# Tuning a nanobody against a FlgN family protein

A tyrosine stands out on the helical face of this target, a FlgN family protein from Desulfovibrionaceae. It lies between a glycine and a histidine on one side and a run of glutamates on the other. All structures and binding outcomes here come from prediction, and none has been measured.

Target: MTGYLLGNLVRQKGALHYLETLLEEEFSHLRERRPDDVSHVEMMIHELVRQVASERVELKEAMNGVRLQEYCDSLDEETAAPVRDALQRIDELEQTCSRMASRNAELALALMDQSQKMLSFMHERIQPDTRMTYGGRGRYTTHRPQAALLSGRL

Starting nanobody: QVQLVESGGGSVQAGGSLRLSCAASGYTDNIQAYAWFRQAPGKGDERVAVIMKSTGRTNYADSVKGRFTISQDNAKNTVYLQMNSLKPEDTALYYCASFSSLGGGQPSPNWGQGTQVTVSS

Modelled complex:
């Protein structure tokens, strides 16, 4: 049981390290307004988020309703320590990735909002009777709808 | 699989320099990025530097920005970390990673064994 759990957690940790790398690359592409590169990185981000979600589903099923905290509390410290460390590191990485994803989403939304304001301004001049429906509210879903999937549920 | 072998670690006085190397072998065609990580005793992993293989774009931890430089030689499948103005806080096990593309298989980082860097006051 412990070896299986640790293997799952190590795979999650590795995927989150890769995700952190991609989120930094995405921020750089957004700042430089490189939309093709943003799209490429977003595809990779989506696949990593899917992979982490899959690992968590597998872990939850293997635990059969037992929480990892309770499981670790049932072990001696020598056996529990690697599992607790992996959980702590995953939590730290998730918090980091969540902050980075929020930063990237805010930038992406701001860039999209600028484009929508310009588009709405152009529509108003071409068709002045057409009311602007999305008057720069920034309510559009950005190309990062998966940010909520970075929240931890172990 | 990708195998990663680090070299160039050692002991140096504060203010000194070291250059680490990481040679990649095996199935290297799918590598998208290389990274250097470090782990001090009793601390978590820190991602020190990253280089994207195709674009050459780099990113650094704030703690090393301006002092460390990551670079690559794609013909040799080798990544380097030039460490200048070393501080005692830089003492750690340094290891490289490769991040592969998300093709038909499960993505996985590959990790090196690491090389020790010790910076004396």
């Amino acid at each position: 049981m412990t070896g299986y759990l640790l293997g799952n957690l190590v795979r999650q940790k590795g995927a989150l390290h890769y995700l952190e790398t991609l989120l930094e690359e995405e921020f750089s592409h957004l700042r430089e307004r490189r939309p093709d590169d943003v799209s490429h990185v977003e595809m990779m981000i989506h696949e990593l988020v899917r992979q982490v979600a899959s690992e968590r589903v597998e872990l939850k099923e293997a635990m059969n309703g037992v929480r990892l905290q309770e499981y670790c509390d049932s072990l001696d410290e020598e056996t529990a320590a690697p599992v607790r460390d992996a959980l702590q590191r995953i939590d730290e990485l998730e918090q980091t990735c969540s902050r980075m994803a929020s930063r990237n989403a805010e930038l992406a939304l701001a860039l999209m909002d600028q484009s929508q304001k310009m588009l709405s301004f152009m529509h108003e001049r071409i068709q002045p009777d057409t009311r602007m429906t999305y008057g720069g509210r920034g309510r559009y879903t950005t190309h990062r709808p998966q940010a909520a999937l970075l929240s931890g549920r172990l | 699989q990708v195998q990663l072998v680090e070299s160039g670690g050692g002991s140096v006085q504060a203010g000194g320099s070291l250059r680490l190397s990481c040679a990649a072998s095996g199935y290297t065609d799918n590598i998208q990025a290389y990274a250097w990580f470090r782990q001090a005793p009793g601390k978590g992993d820190e991602r020190v530097a990253v280089i994207m293989k195709s674009t050459g774009r780099t990113n650094y931890a704030d703690s090393v920005k301006g002092r460390f430089t990551i670079s690559q030689d794609n013909a040799k499948n080798t990544v380097y970390l030039q460490m200048n103005s070393l501080k005692p806080e830089d003492t750690a096990l340094y290891y490289c990673a490769s991040f592969s593309s998300l093709g038909g298989g499960q993505p996985s980082p590959n990790w090196g064994q690491g090389t020790q860097v010790t910076v004396s006051s």

Numbering is sequential along each chain, with no antibody scheme applied. The nanobody's CDR3 lies around the target's Tyr18, while CDR2 faces the glutamates. Each variant is built on and compared with the template, the best design so far. Mutations are always in the nanobody, and the residues they touch are the target's.

## 1. Ser101 to Thr, Pro109 to Val

In CDR3, Ser101 grazes the target's Tyr18 and Pro109 rests on Gly14. Predicted binding is greatly improved, and this variant becomes the template.

Thr101 hydrogen bonds to Tyr18, while Val109 covers both Gly14 and Tyr18. A compact, branched side chain plausibly suits the space that glycine leaves beside the ring, though either mutation could be responsible. Elsewhere, the nanobody's Arg57 no longer sits close to the target's like-charged Arg34, and Trp111 leaves the target's His17.

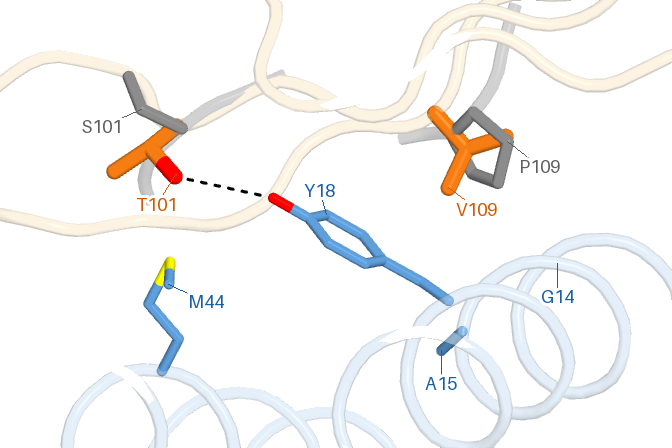
Pro109 to Val and Ser101 to Thr near Gly14, Ala15, Tyr18 and Met44, with old side chains gray, new ones orange and target residues blue. These views use one predicted model apiece and draw its polar contacts as dashes; the description keeps to bonds found in a majority of the models.

## 2. Phe99 to Met, Ser108 to Gly

Phe99 in CDR3 lies against the target's His17, Tyr18 and Thr21, and Ser108 only brushes Tyr18. The pair sharply reduces predicted binding.

Met99 keeps Tyr18 and Thr21 but misses His17, Gly108 stays marginal, and Thr101 loses its hydrogen bond. A flexible chain may be a poor substitute for a flat ring, and glycine may also loosen the loop.

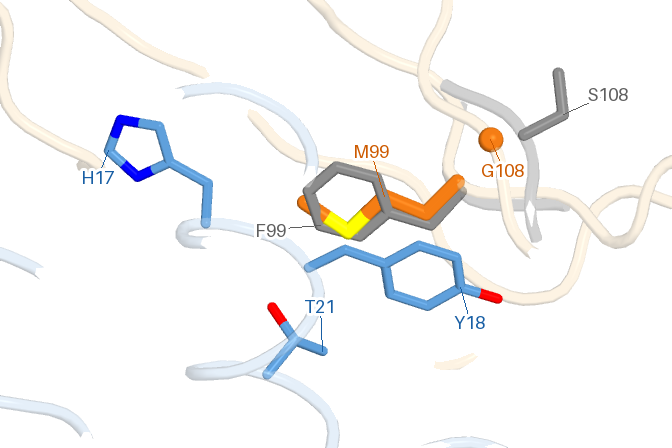
Phe99 to Met and Ser108 to Gly, with the target's His17, Tyr18 and Thr21.

## 3. Thr55 to Val, Ser100 to Trp

Thr55 in CDR2 skims the target's Glu25, and Ser100 in CDR3 makes a backbone hydrogen bond to Tyr18. Predicted binding is much reduced.

The complex cannot be modelled reliably, so new contacts are unknown. Tryptophan may be too bulky where the backbone approaches Tyr18.

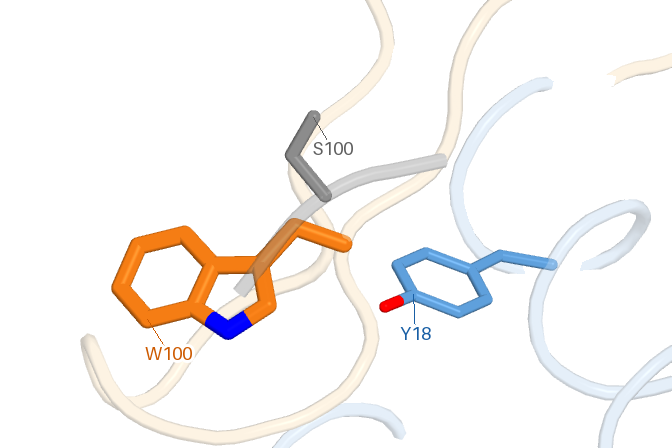
Ser100 to Trp beside the target's Tyr18, overlaid on the template's pose.

## 4. Ala33 to Asp, Thr101 to Ser

Ala33 in CDR1 makes slight contact with the target's Thr21, and Thr101 hydrogen bonds to Tyr18. The result is a large reduction in predicted binding, with no dependable pose.

The starting design docks with Ser101, so suspicion falls on Asp33, which brings negative charge toward an acidic helix.

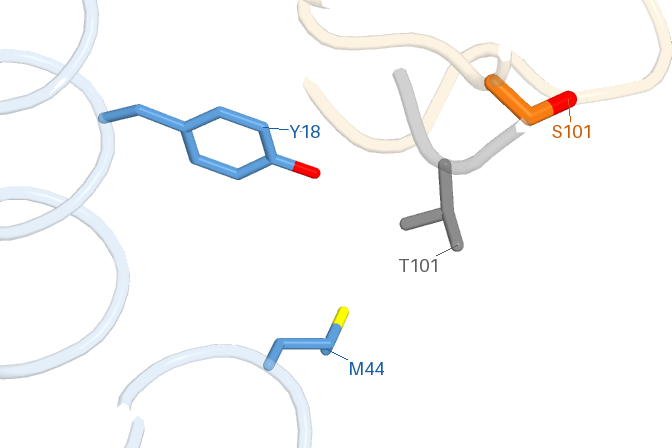
Thr101 to Ser near the target's Tyr18 and Met44, overlaid on the template's pose.

## 5. Gly105 to Leu, Ser108 to Pro

These CDR3 residues lightly touch the target's Glu47 and Tyr18, respectively. Predicted binding falls steeply, and the nanobody's placement is uncertain.

Replacing glycine and adding proline both restrict the backbone, perhaps denying the loop the shape it needs.

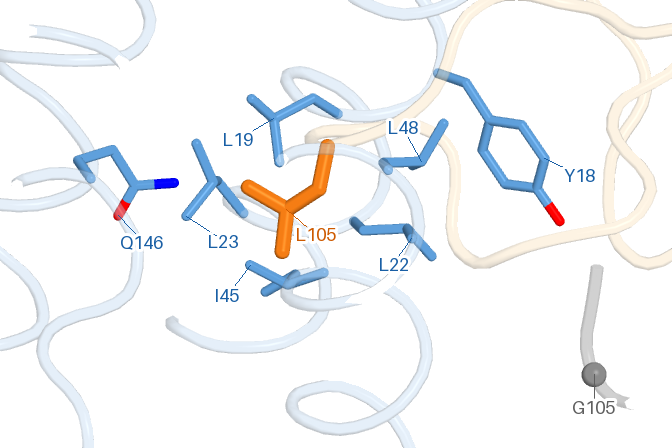
Gly105 to Leu overlaid on the template's pose, with the target's Tyr18, Leu19, Leu22, Leu23, Ile45, Leu48 and Gln146.

## 6. Thr101 to Phe, Val109 to Ile

Thr101 hydrogen bonds to the target's Tyr18, and Val109 sits over Gly14 and Tyr18. Here predicted binding is greatly reduced.

No trustworthy pose emerges. Both side chains grow, which may crowd the tyrosine.

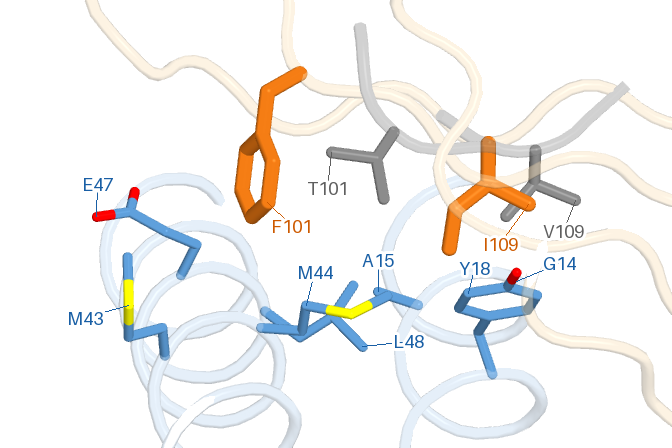
Val109 to Ile and Thr101 to Phe, with the target's Gly14, Ala15, Tyr18, Met43, Met44, Glu47 and Leu48.

## 7. Phe99 to Ser, Thr101 to Met

Phe99 spans the target's His17, Tyr18 and Thr21, close to Thr101's hydrogen bond with Tyr18. Changing both leaves predicted binding far weaker and the docking unresolved.

Serine cannot cover the surface a phenyl ring does, a likely cost, although Met101 may contribute.

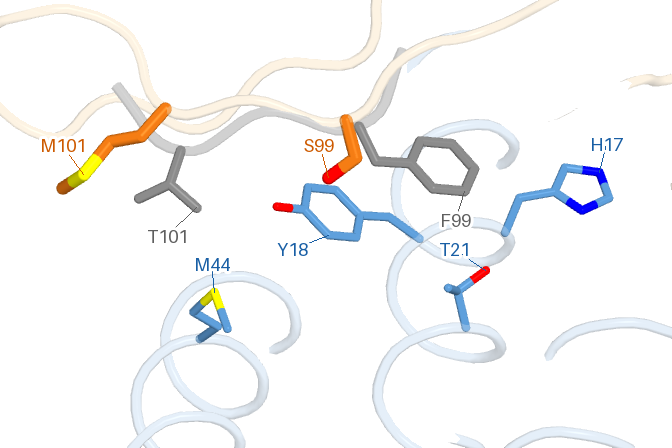
Phe99 to Ser and Thr101 to Met overlaid on the template's pose, with the target's His17, Tyr18, Thr21 and Met44.

## 8. Met52 to Lys, Val109 to Trp

Met52 in CDR2 leans on the target's Glu25, and Val109 on Gly14 and Tyr18. Predicted binding is strongly reduced, without a reliable pose.

Lysine could in principle pair with Glu25, but tryptophan may overfill the space above Gly14.

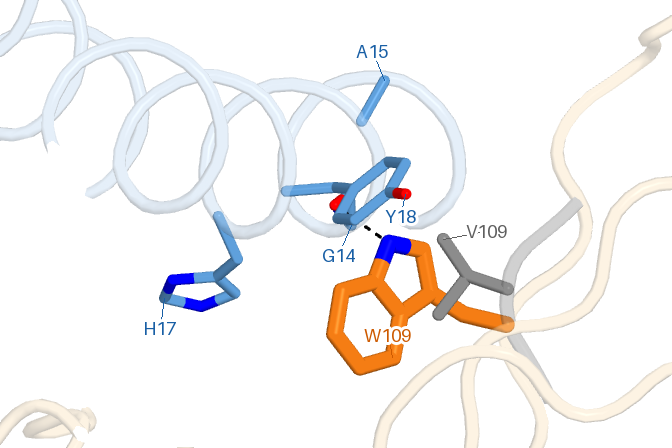
Val109 to Trp, with the target's Gly14, Ala15, His17 and Tyr18.

## 9. Pro107 to Val, Val109 to Phe

Pro107 in CDR3 nestles among the target's Tyr18, Glu47, Leu48 and Gln51, with a backbone hydrogen bond to Gln51. Val109 covers Gly14 and Tyr18. This variant shows a large drop in predicted binding.

Its pose is uncertain. Losing proline's rigidity or adding bulk at 109 could each be the cause.

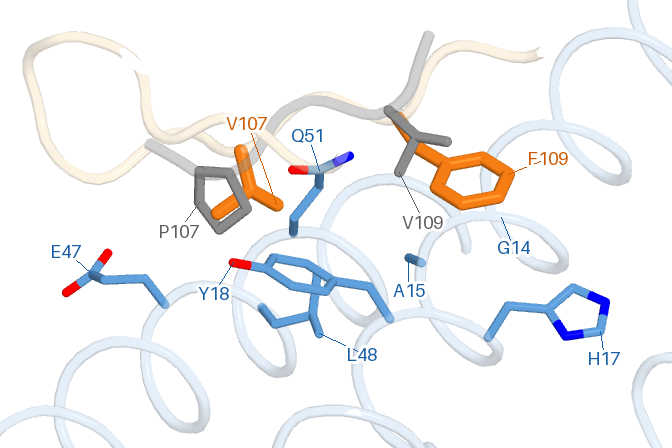
Pro107 to Val and Val109 to Phe, with the target's Gly14, Ala15, His17, Tyr18, Glu47, Leu48 and Gln51.

## 10. Val50 to Arg, Asn59 to Thr

In CDR2, Val50 grazes the target's Thr21, while Asn59 rests against Glu24 and hydrogen bonds to it. Predicted binding is heavily reduced, and no convincing complex forms in the model.

Arginine suits the nearby acids in charge but may not fit, and the shorter threonine may not reach Glu24.

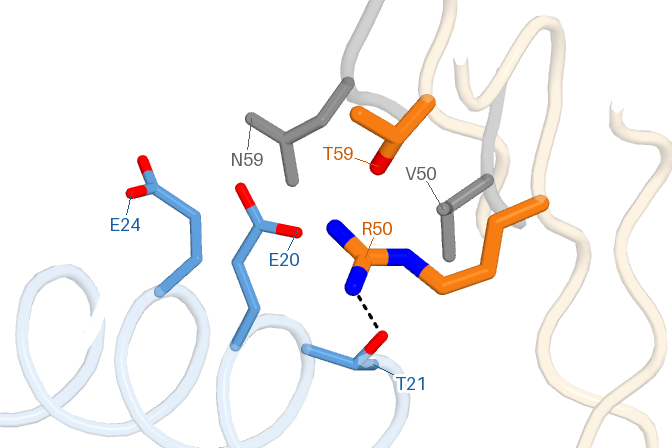
Val50 to Arg and Asn59 to Thr, with the target's Glu20, Thr21 and Glu24.

## 11. Val50 to Ser, Pro107 to Gln

Val50 is at the fringe of the target's Thr21, and Pro107 meets Tyr18, Glu47, Leu48 and Gln51. Together the mutations greatly reduce predicted binding.

With no dependable pose, one can only suggest that flexible, polar glutamine poorly replaces proline against Tyr18 and Leu48.

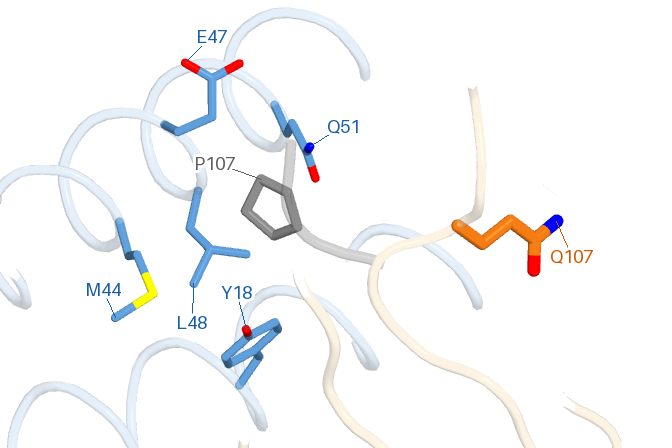
Pro107 to Gln overlaid on the template's pose, with the target's Tyr18, Met44, Glu47, Leu48 and Gln51.

## 12. Met52 to Arg, Pro107 to Ala

Met52 touches the target's Glu25, and Pro107 fits between Tyr18 and the helix carrying Leu48. Predicted binding is reduced.

The pose shifts. Arg52 gains a salt bridge to Glu25 and a hydrogen bond to Tyr18, but the nanobody's Arg57 loses its own bridge to Glu25. Ala107 keeps the backbone bond to Gln51, yet trades proline's other contacts for Ala15. The new charge pair seems merely to replace an old one while packing suffers.

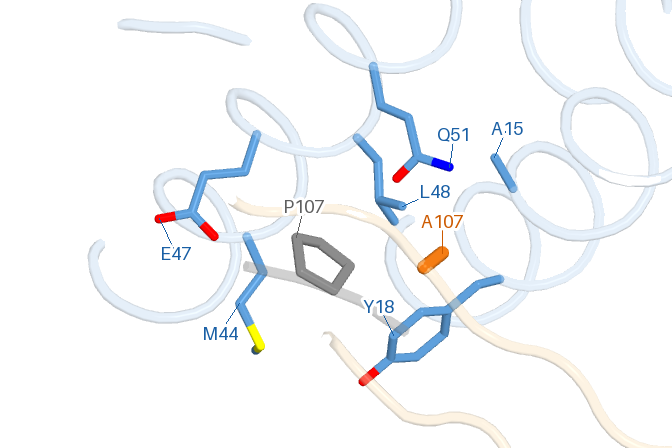
Pro107 to Ala, with the target's Ala15, Tyr18, Met44, Glu47, Leu48 and Gln51.

## 13. Ser100 to Lys, Ser108 to Leu

Ser100 bonds to the target's Tyr18 through its backbone, and Ser108 just reaches the same residue. The variant has reduced predicted binding.

Lys100 keeps the backbone bond, and Leu108 settles against Tyr18, Leu48 and Gln51. However, Pro107 loses Tyr18 and Glu47, and Thr101 loses its hydrogen bond. Leucine may be competing with the proline for the same surface.

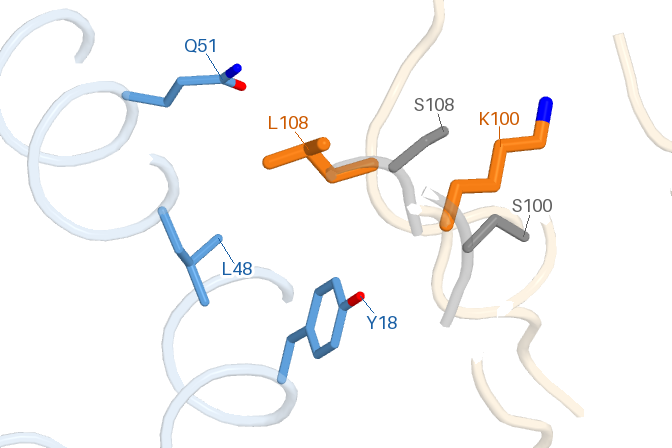
Ser108 to Leu and Ser100 to Lys, with the target's Tyr18, Leu48 and Gln51.

## 14. Arg57 to Ala, Ser100 to Thr

Arg57 in CDR2 lies along the target's Glu25 and Ser28 and forms salt bridges with Glu25 and Glu32. Ser100 has its backbone bond to Tyr18. Predicted binding is reduced by a wide margin.

Thr100 preserves that bond, but Ala57 hardly reaches Glu25. The nanobody's Arg47 also loses its bridge to Glu24, and Phe99 slips off His17. Lost charge pairing is the likeliest explanation.

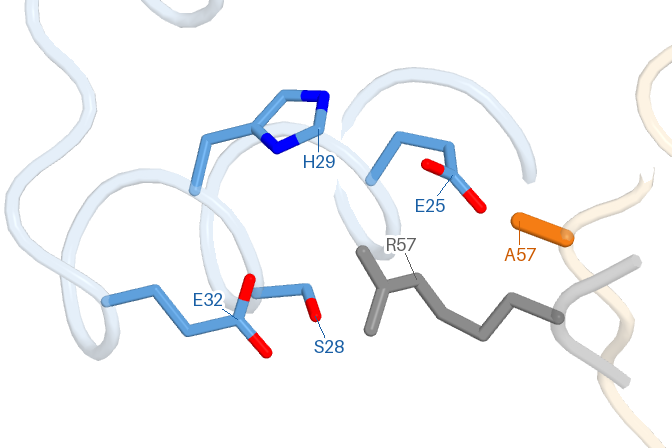
Arg57 to Ala, with the target's Glu25, Ser28, His29 and Glu32.

## 15. Asp29 to Ser, Ser108 to Tyr

Asp29 in CDR1 has no lasting contact with the target, and Ser108 brushes Tyr18. Predicted binding is improved, making this the new template.

The contacts do not explain the gain. Ser29 stays clear of the target, Tyr108 remains marginal, Thr101 loses its hydrogen bond, and Arg47 no longer rests against Glu20. Removing a negative charge may help against an acidic site, or tyrosine may steady the loop.

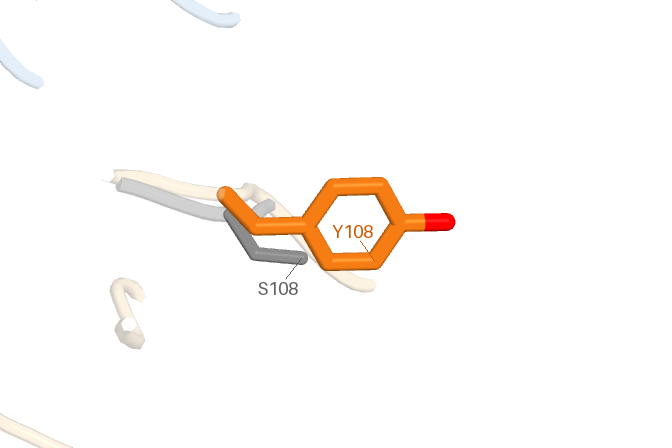
Ser108 to Tyr, with no target residue near enough to be drawn.

## 16. Asn59 to Ser, Phe99 to Trp

Asn59 sits against the target's Glu24, and Phe99 against His17, Tyr18 and Thr21. Predicted binding is greatly reduced, and the pose cannot be trusted.

Tryptophan is aromatic but perhaps too large here, while serine may give up the Glu24 contact.

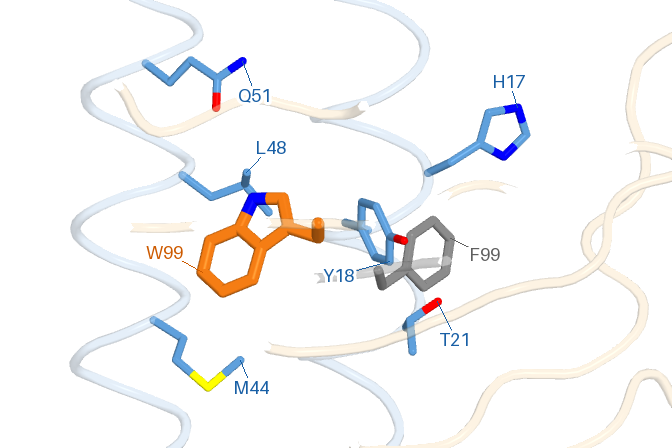
Phe99 to Trp, with the target's His17, Tyr18, Thr21, Met44, Leu48 and Gln51.

## What this target wants from a binder

The best design is variant 15, carrying Asp29 to Ser, Ser101 to Thr, Ser108 to Tyr and Pro109 to Val. Its interface is confidently modelled, and its predicted binding is greatly improved over the start.

Final nanobody: QVQLVESGGGSVQAGGSLRLSCAASGYTSNIQAYAWFRQAPGKGDERVAVIMKSTGRTNYADSVKGRFTISQDNAKNTVYLQMNSLKPEDTALYYCASFSTLGGGQPYVNWGQGTQVTVSS

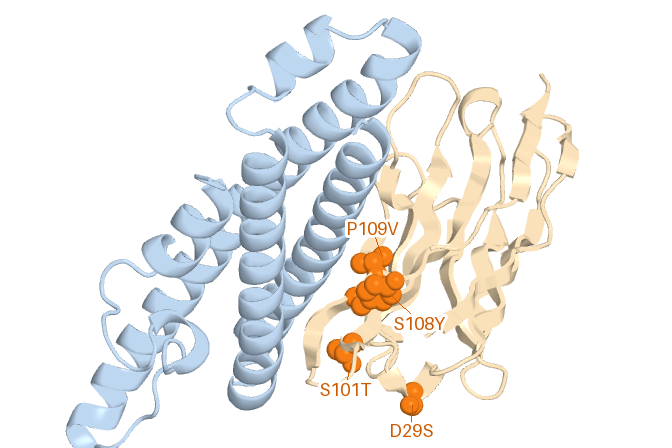
The final complex, with the target pale blue, the nanobody pale orange and side chains that differ from the start as orange spheres.

The predictions favor a close-fitting CDR3 around the target's Tyr18. Phe99 offers a flat ring to His17, Tyr18 and Thr21, and Ser100 supplies a backbone hydrogen bond. Rigid Pro107 meets Tyr18, Met44, Glu47, Leu48 and Gln51, and compact Val109 covers Gly14. Thr101 is retained, but its hydrogen bond appears dispensable.

Around this core, they favor complementary charge. The nanobody's Arg47 pairs with the target's Glu20 and Glu24, Arg57 with Glu25 and Glu32, and Asp45 with Lys13 and Arg89. Phe37, Met52 and Asn59 add contact with the target's His17, Glu25 and Glu24, respectively.

They disfavor replacing Phe99, Pro107 or Arg57, enlarging Ser100 or Val109, and adding negative charge near the acidic helix. Because every mutation comes with a partner, these preferences for single positions remain inferences.